# Side-chain replacements in a nanobody against a PIN domain-containing protein

The target is a PIN domain-containing protein from Verrucomicrobiota.

Target sequence: MATYLADTNLLLRLADPASPQHPIATQALAGLLARSDEVYLTPQNFIEFWAVATRPVNANGFGWTSERTAKEVAELQERFPLLPDSPEIFTRWQELVKQLPIHGKRVHDARLVAVSQAHAMEHLITFNTSDFVAFGSVVSLIDPHSLVNAPGE

Starting nanobody (VHH), numbered sequentially along its chain: QVQLQESGGGLVQAGGSLRLSCAASGNIKKILWQGWYRQAPGKERELVAGITFFGYTFYADSVKGRFTISRDNAKNTVYLQMNSLKPEDTAVYYCAVRLGYRPRPGEYDGYWGQGTQVTVSS

All structures, and all gains or losses in binding, are computed rather than measured.

## 1. p.Leu32Pro and p.Tyr56Phe

Binder Leu32 in CDR1 contacts target Leu33, Arg79 and Phe80, while Tyr56 in CDR2 rests against target Gln27 and Ala30. The variant ranks lower than the starting design. It has no reliable pose, so its contacts are unknown. Proline may distort CDR1, although loss of the tyrosine hydroxyl could also contribute.

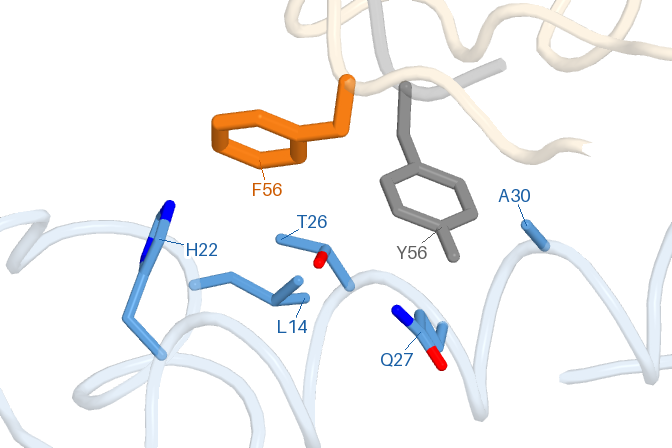
Position 56 in p.Tyr56Phe near target Thr26, Gln27 and Ala30, with the old side chain gray, the new one orange and target residues blue. Dashes in these pictures mark polar contacts in a single prediction; some don't hold up in repeat predictions, and the text doesn't count them.

## 2. p.Phe53Ile and p.Gly100Ile

Binder Phe53 in CDR2 lies against target Arg79 and Phe80, and Gly100 in CDR3 grazes target Glu78, Arg79 and Pro81. Predicted binding is weaker, and the starting design remains the running best. The variant cannot be placed with confidence. Either the lost aromatic ring or a β-branched residue in CDR3 could be responsible.

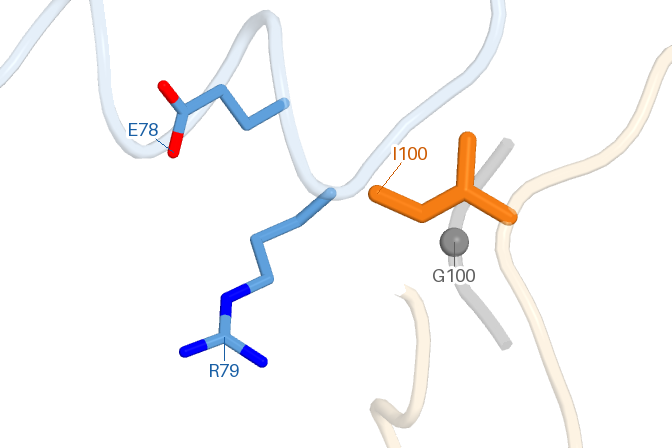
The p.Gly100Ile replacement, laid onto the earlier design's pose, beside target Glu78 and Arg79.

## 3. p.Phe53Trp and p.Glu107Ser

Binder Phe53 contacts target Arg79 and Phe80, whereas Glu107 in CDR3 only brushes target Glu38. The pair is predicted to stabilize the complex and enters the running best. Trp53 keeps the old contacts and reaches target Leu29, and Ser107 lightly touches target Glu38 and Tyr40. The larger ring may cover more nonpolar surface, and serine may relieve repulsion between acids, but their contributions are not separated.

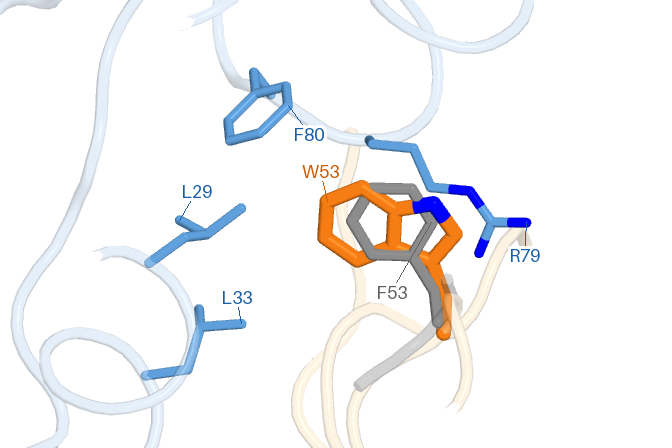
The p.Phe53Trp replacement with target Leu29, Leu33, Arg79 and Phe80.

## 4. p.Gly106Leu

In the running best, binder Gly106 in CDR3 makes only marginal contact with target Tyr40. The replacement is computed to be unfavorable and is dropped. No dependable pose emerges to explain this, though leucine may be a poor match for the nearby polar groups.

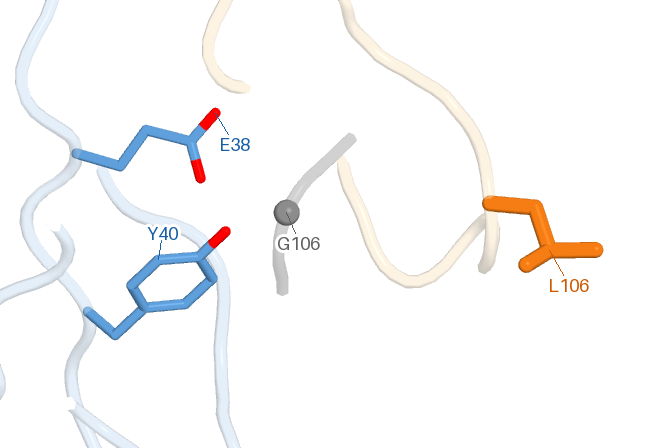
The p.Gly106Leu replacement, superposed on the earlier design's pose, near target Glu38 and Tyr40.

## 5. p.Gly106Asp and p.Tyr108Trp

Binder Gly106 skims target Tyr40, and Tyr108, also in CDR3, skims target Glu38. This variant ranks lower than the running best. Its placement is uncertain, and neither replacement can be singled out. One possibility is that aspartate is repelled by acidic target residues such as Glu38.

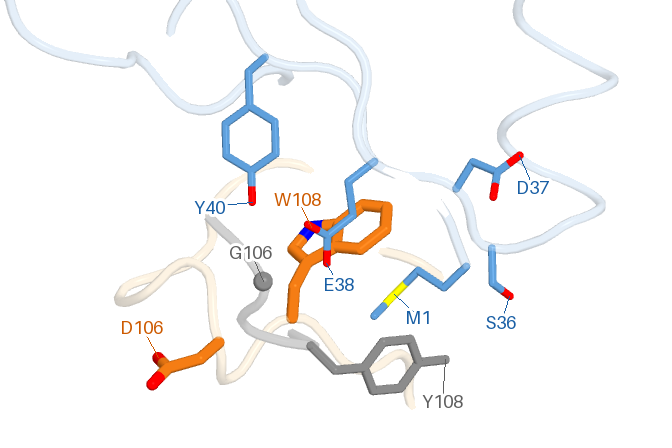
The p.Tyr108Trp and p.Gly106Asp replacements near target Asp37, Glu38 and Tyr40.

## 6. p.Phe58Leu

Binder Phe58 in CDR2 has no persistent contact with the target. With leucine, predicted binding is much stronger, and the variant becomes the running best. Leu58 lightly touches target Ala30, Gly31 and Ala34. A smaller side chain may fit better against these small helical residues, but such faint contacts do not explain the size of the gain.

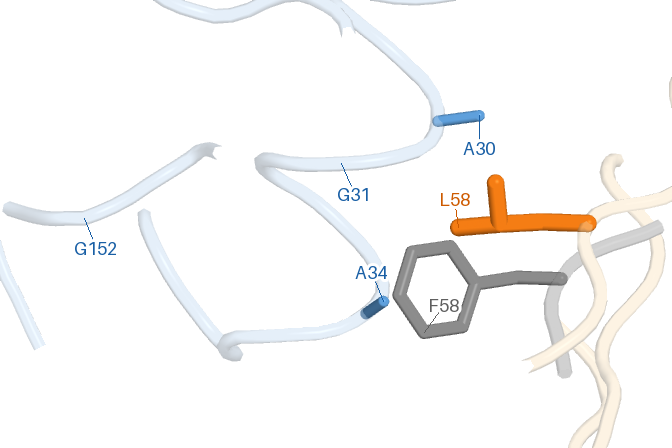
The p.Phe58Leu replacement facing target Ala30, Gly31 and Ala34.

## 7. p.Ser107Thr

Binder Ser107 sits at the fringe of target Glu38 and Tyr40. Predicted binding is essentially unchanged, so serine stays. Thr107 forms no lasting target contact, suggesting that the light contacts of serine contribute little.

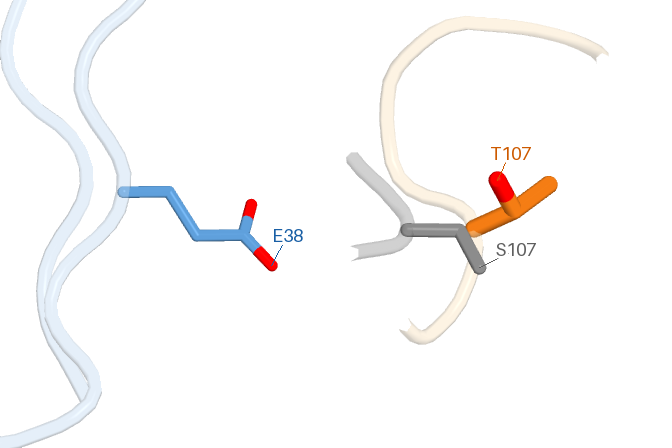
The p.Ser107Thr replacement near target Glu38.

## 8. p.Arg98Ile and p.Gly106Arg

Binder Arg98 in CDR3 hydrogen-bonds to the backbone of target Leu33 and Asp37 and lies against target Leu33 and Ser36. The Gly106 backbone now hydrogen-bonds to target Tyr40. The pair is predicted to destabilize the complex and is not kept.

Ile98 only grazes target Leu33 and Ser36, and Arg106 only grazes target Tyr40. Binder Tyr101 gains contact with target Phe80 and Pro81, while binder Lys30 loses its packing against target Arg79. Hydrogen bonds may be lost here without enough compensation, but neither replacement is isolated.

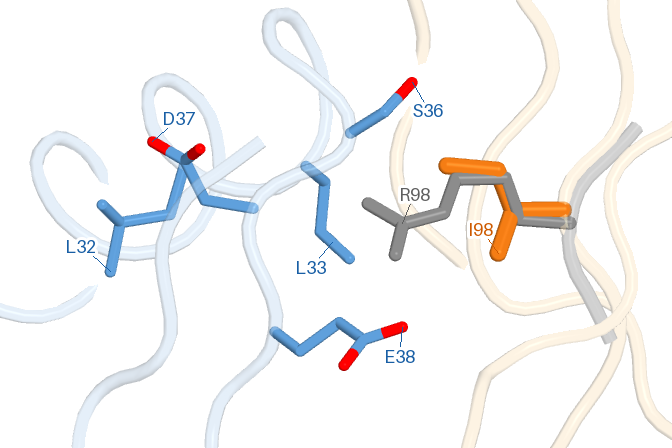
The p.Arg98Ile replacement beside target Leu33, Ser36 and Asp37.

## 9. p.Arg98His

Binder Arg98 again starts with hydrogen bonds to the backbone of target Leu33 and Asp37. Histidine ranks lower, and arginine remains. His98 touches and hydrogen-bonds to target Ser36 but no longer engages target Leu33 or Asp37. It probably supplies neither the reach of arginine nor a useful nonpolar contact with that leucine.

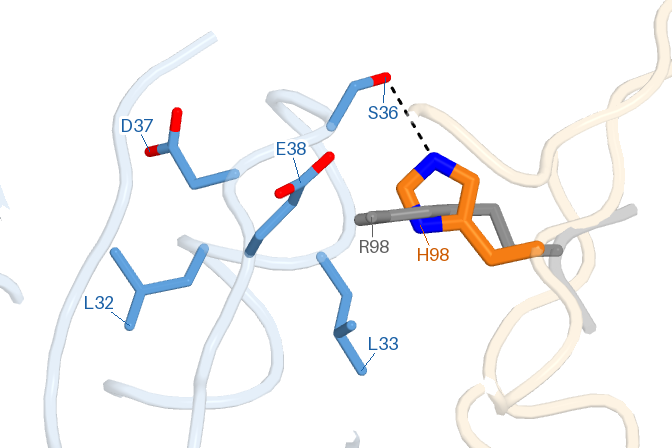
The p.Arg98His replacement beside target Leu33, Ser36 and Asp37.

## 10. p.Lys30Ser and p.Ile31Val

In CDR1, binder Lys30 forms a salt bridge with target Glu78 and lies against the like-charged target Arg79. The Ile31 backbone hydrogen-bonds to that arginine. The pair is computed to be about neutral, and the running best stands. Ser30 still contacts target Glu78, and Val31 keeps the backbone bond. Losing an attraction and a repulsion together may roughly cancel out.

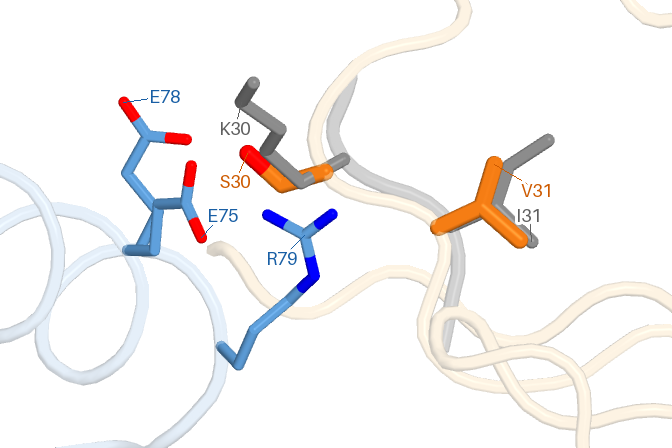
The p.Lys30Ser and p.Ile31Val replacements with target Glu75, Glu78 and Arg79.

## 11. p.Gly100Leu and p.Tyr108Trp

Binder Gly100 brushes target Glu78 and Arg79. Tyr108 now contacts target Glu38 and Pro81 and hydrogen-bonds to the backbone of target Val39. The combination is computed to be favorable and is carried forward.

Leu100 settles against target Arg79, Phe80 and Pro81. Trp108 spans target Leu33, Glu38, Val39, Phe80 and Pro81 and hydrogen-bonds to the backbone of target Arg79, while binder Arg104 gains contact with target Pro84. Together the replacements probably bury more nonpolar surface. Trp108 also appears in variant 5, so its value may depend on the surrounding sequence.

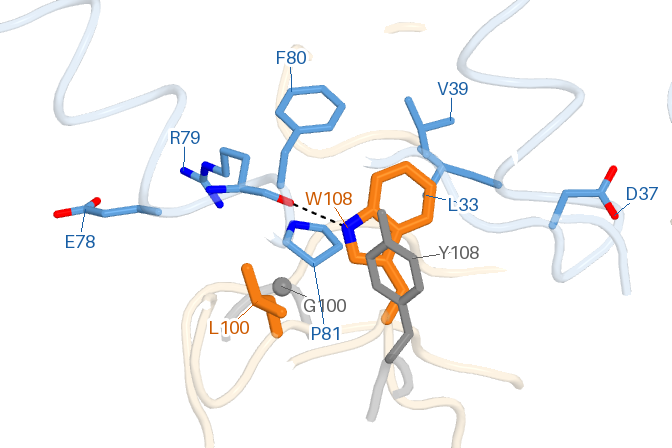
The p.Tyr108Trp and p.Gly100Leu replacements with target Leu33, Val39, Arg79, Phe80 and Pro81.

## 12. p.Leu32Phe and p.Ser107Gly

Binder Leu32 rests against target Arg79, and Ser107 lightly touches target Glu38, Tyr40 and Pro81. Predicted binding is much weaker, so both are retained. Phe32 contacts target Leu33 instead, and Gly107 only skims target Met1. Binder Lys30, Arg104 and Trp108 lose packing against target Arg79, Pro84 and Glu38, respectively. The ring may crowd CDR1, or glycine may loosen CDR3.

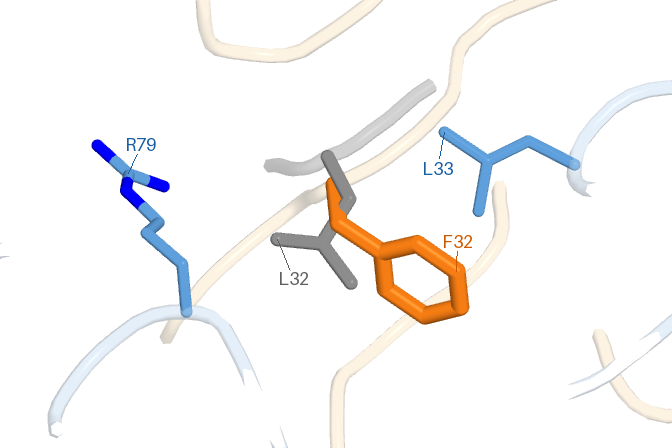
The p.Leu32Phe replacement with target Leu33 and Arg79.

## 13. p.Tyr56Gly and p.Pro103Gly

Binder Tyr56 covers target Gln27 and Ala30, and Pro103 in CDR3 shares a backbone hydrogen bond with target Leu82. The variant ranks far lower and is discarded. Gly56 merely grazes target Thr26, and Gly103 has no stable contact. Binder Phe54 gains target Leu14, but Arg104 leaves target Pro84 and Trp108 loses its hydrogen bond. Lost aromatic packing and a more flexible CDR3 are both plausible causes.

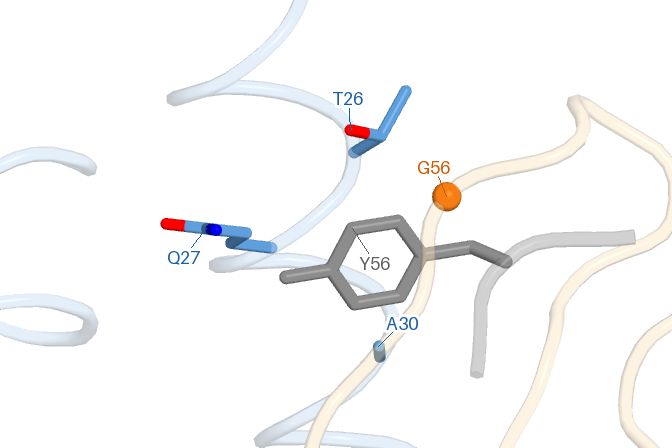
The p.Tyr56Gly replacement with target Thr26, Gln27 and Ala30.

## 14. p.Leu100His and p.Arg104Lys

In CDR3, binder Leu100 lies against target Arg79, Phe80 and Pro81, and Arg104 against target Pro84. These replacements are predicted to destabilize the complex and are not adopted. His100 touches target Glu78 through Pro81 only lightly, and Lys104 makes no consistent contact. Polar histidine may suit this patch less well than leucine, although lysine could share responsibility.

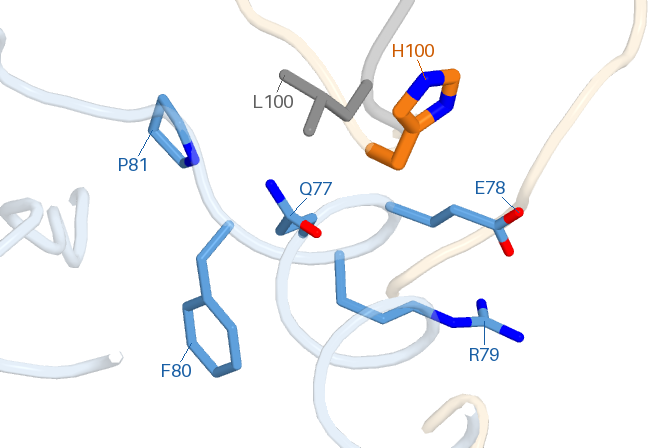
The p.Leu100His replacement along target Glu78, Arg79, Phe80 and Pro81.

## 15. p.Trp33Val and p.Gly106Tyr

Binder Trp33 in CDR1 covers target Leu33 and Ala34, while Gly106 brushes target Tyr40 and Pro81. The pair is computed to be strongly unfavorable, leaving the running best in place.

Val33 keeps only target Leu33, Tyr106 grazes target Met1 and Glu38, and the pose shifts. Binder Phe54 and Tyr56 gain target Ala30 and Thr26, respectively, but Lys30 loses its salt bridge and its contact with target Arg79. Removing the large indole, adding a ring at 106, or both may unseat the binder.

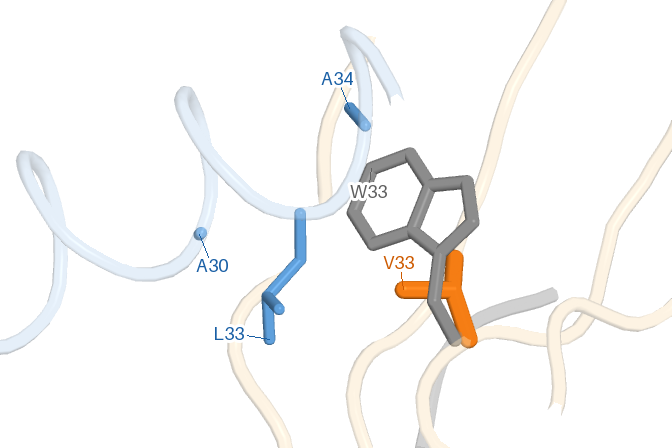
The p.Trp33Val replacement with target Ala30, Leu33 and Ala34.

## 16. p.Arg98Ile and p.Gly106Gln

Binder Arg98 contacts target Leu33 and Ser36 and hydrogen-bonds to the backbone of both and of target Asp37. Gly106 lightly touches target Tyr40 and Pro81. Predicted binding is stronger, and the variant becomes the running best.

Ile98 rests against target Leu33, while Gln106 contacts target Pro81 and hydrogen-bonds to the backbone of target Leu82. Binder Leu100 trades target Phe80 for Glu78, and Arg104 loses target Pro84. The glutamine bond may help offset those of arginine. Unlike in variant 8, Ile98 also has Leu100 and Trp108 for company, so the gain cannot be assigned to glutamine alone.

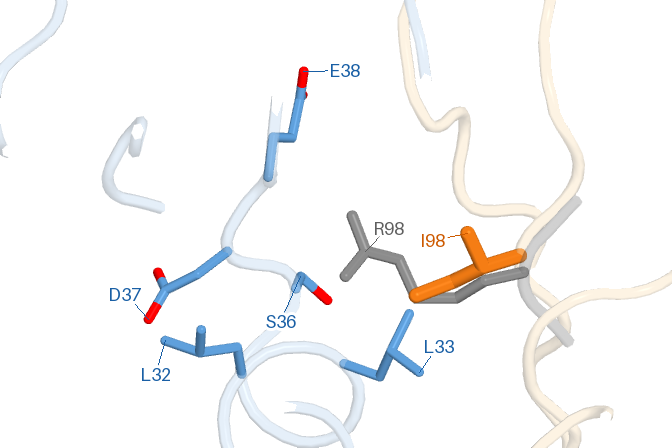
The p.Arg98Ile replacement with target Leu33, Ser36, Asp37 and Glu38.

## The final design and what the target favors

Variant 16 is the overall best, ranking far higher than the start with a confidently predicted interface. It carries p.Phe53Trp, p.Phe58Leu, p.Arg98Ile, p.Gly100Leu, p.Gly106Gln, p.Glu107Ser and p.Tyr108Trp.

Final sequence: QVQLQESGGGLVQAGGSLRLSCAASGNIKKILWQGWYRQAPGKERELVAGITWFGYTLYADSVKGRFTISRDNAKNTVYLQMNSLKPEDTAVYYCAVILLYRPRPQSWDGYWGQGTQVTVSS

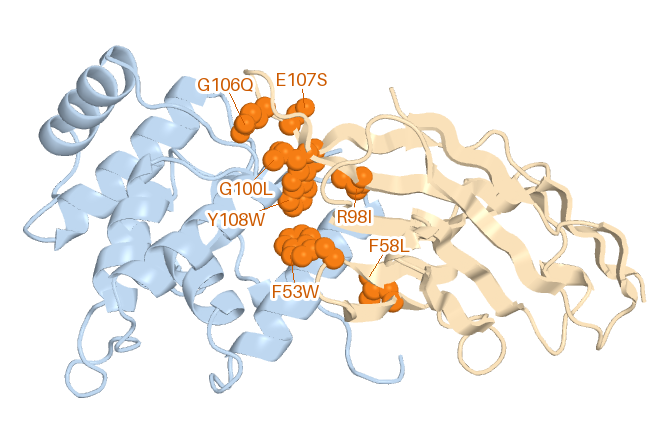
The whole final complex, with the target pale blue, the binder pale orange and side chains that differ from the start as orange spheres.

The predictions favor nonpolar coverage of target Leu29, Ala30, Leu33, Ala34, Phe80 and Pro81. Large aromatics at binder positions 33, 53, 54, 56 and 108 provide much of it, supported by leucine at 58 and 100. Leu58 is the only replacement shown to help on its own, and Leu32 holds the contact with target Arg79.

Favored polar contacts run to the target backbone, from binder Tyr37 to Ala34, Gln106 to Leu82 and Trp108 to Arg79. Isoleucine can take the place of binder Arg98 in the final context, and the Lys30 salt bridge appears dispensable.

The predictions disfavor histidine at binder position 98 and leucine at 106. With less certainty, because they come paired, they also argue against shrinking the aromatics at 33, 53 and 56, proline or phenylalanine at 32, isoleucine or histidine at 100, glycine at 103 or 107, and charged or aromatic side chains at 106.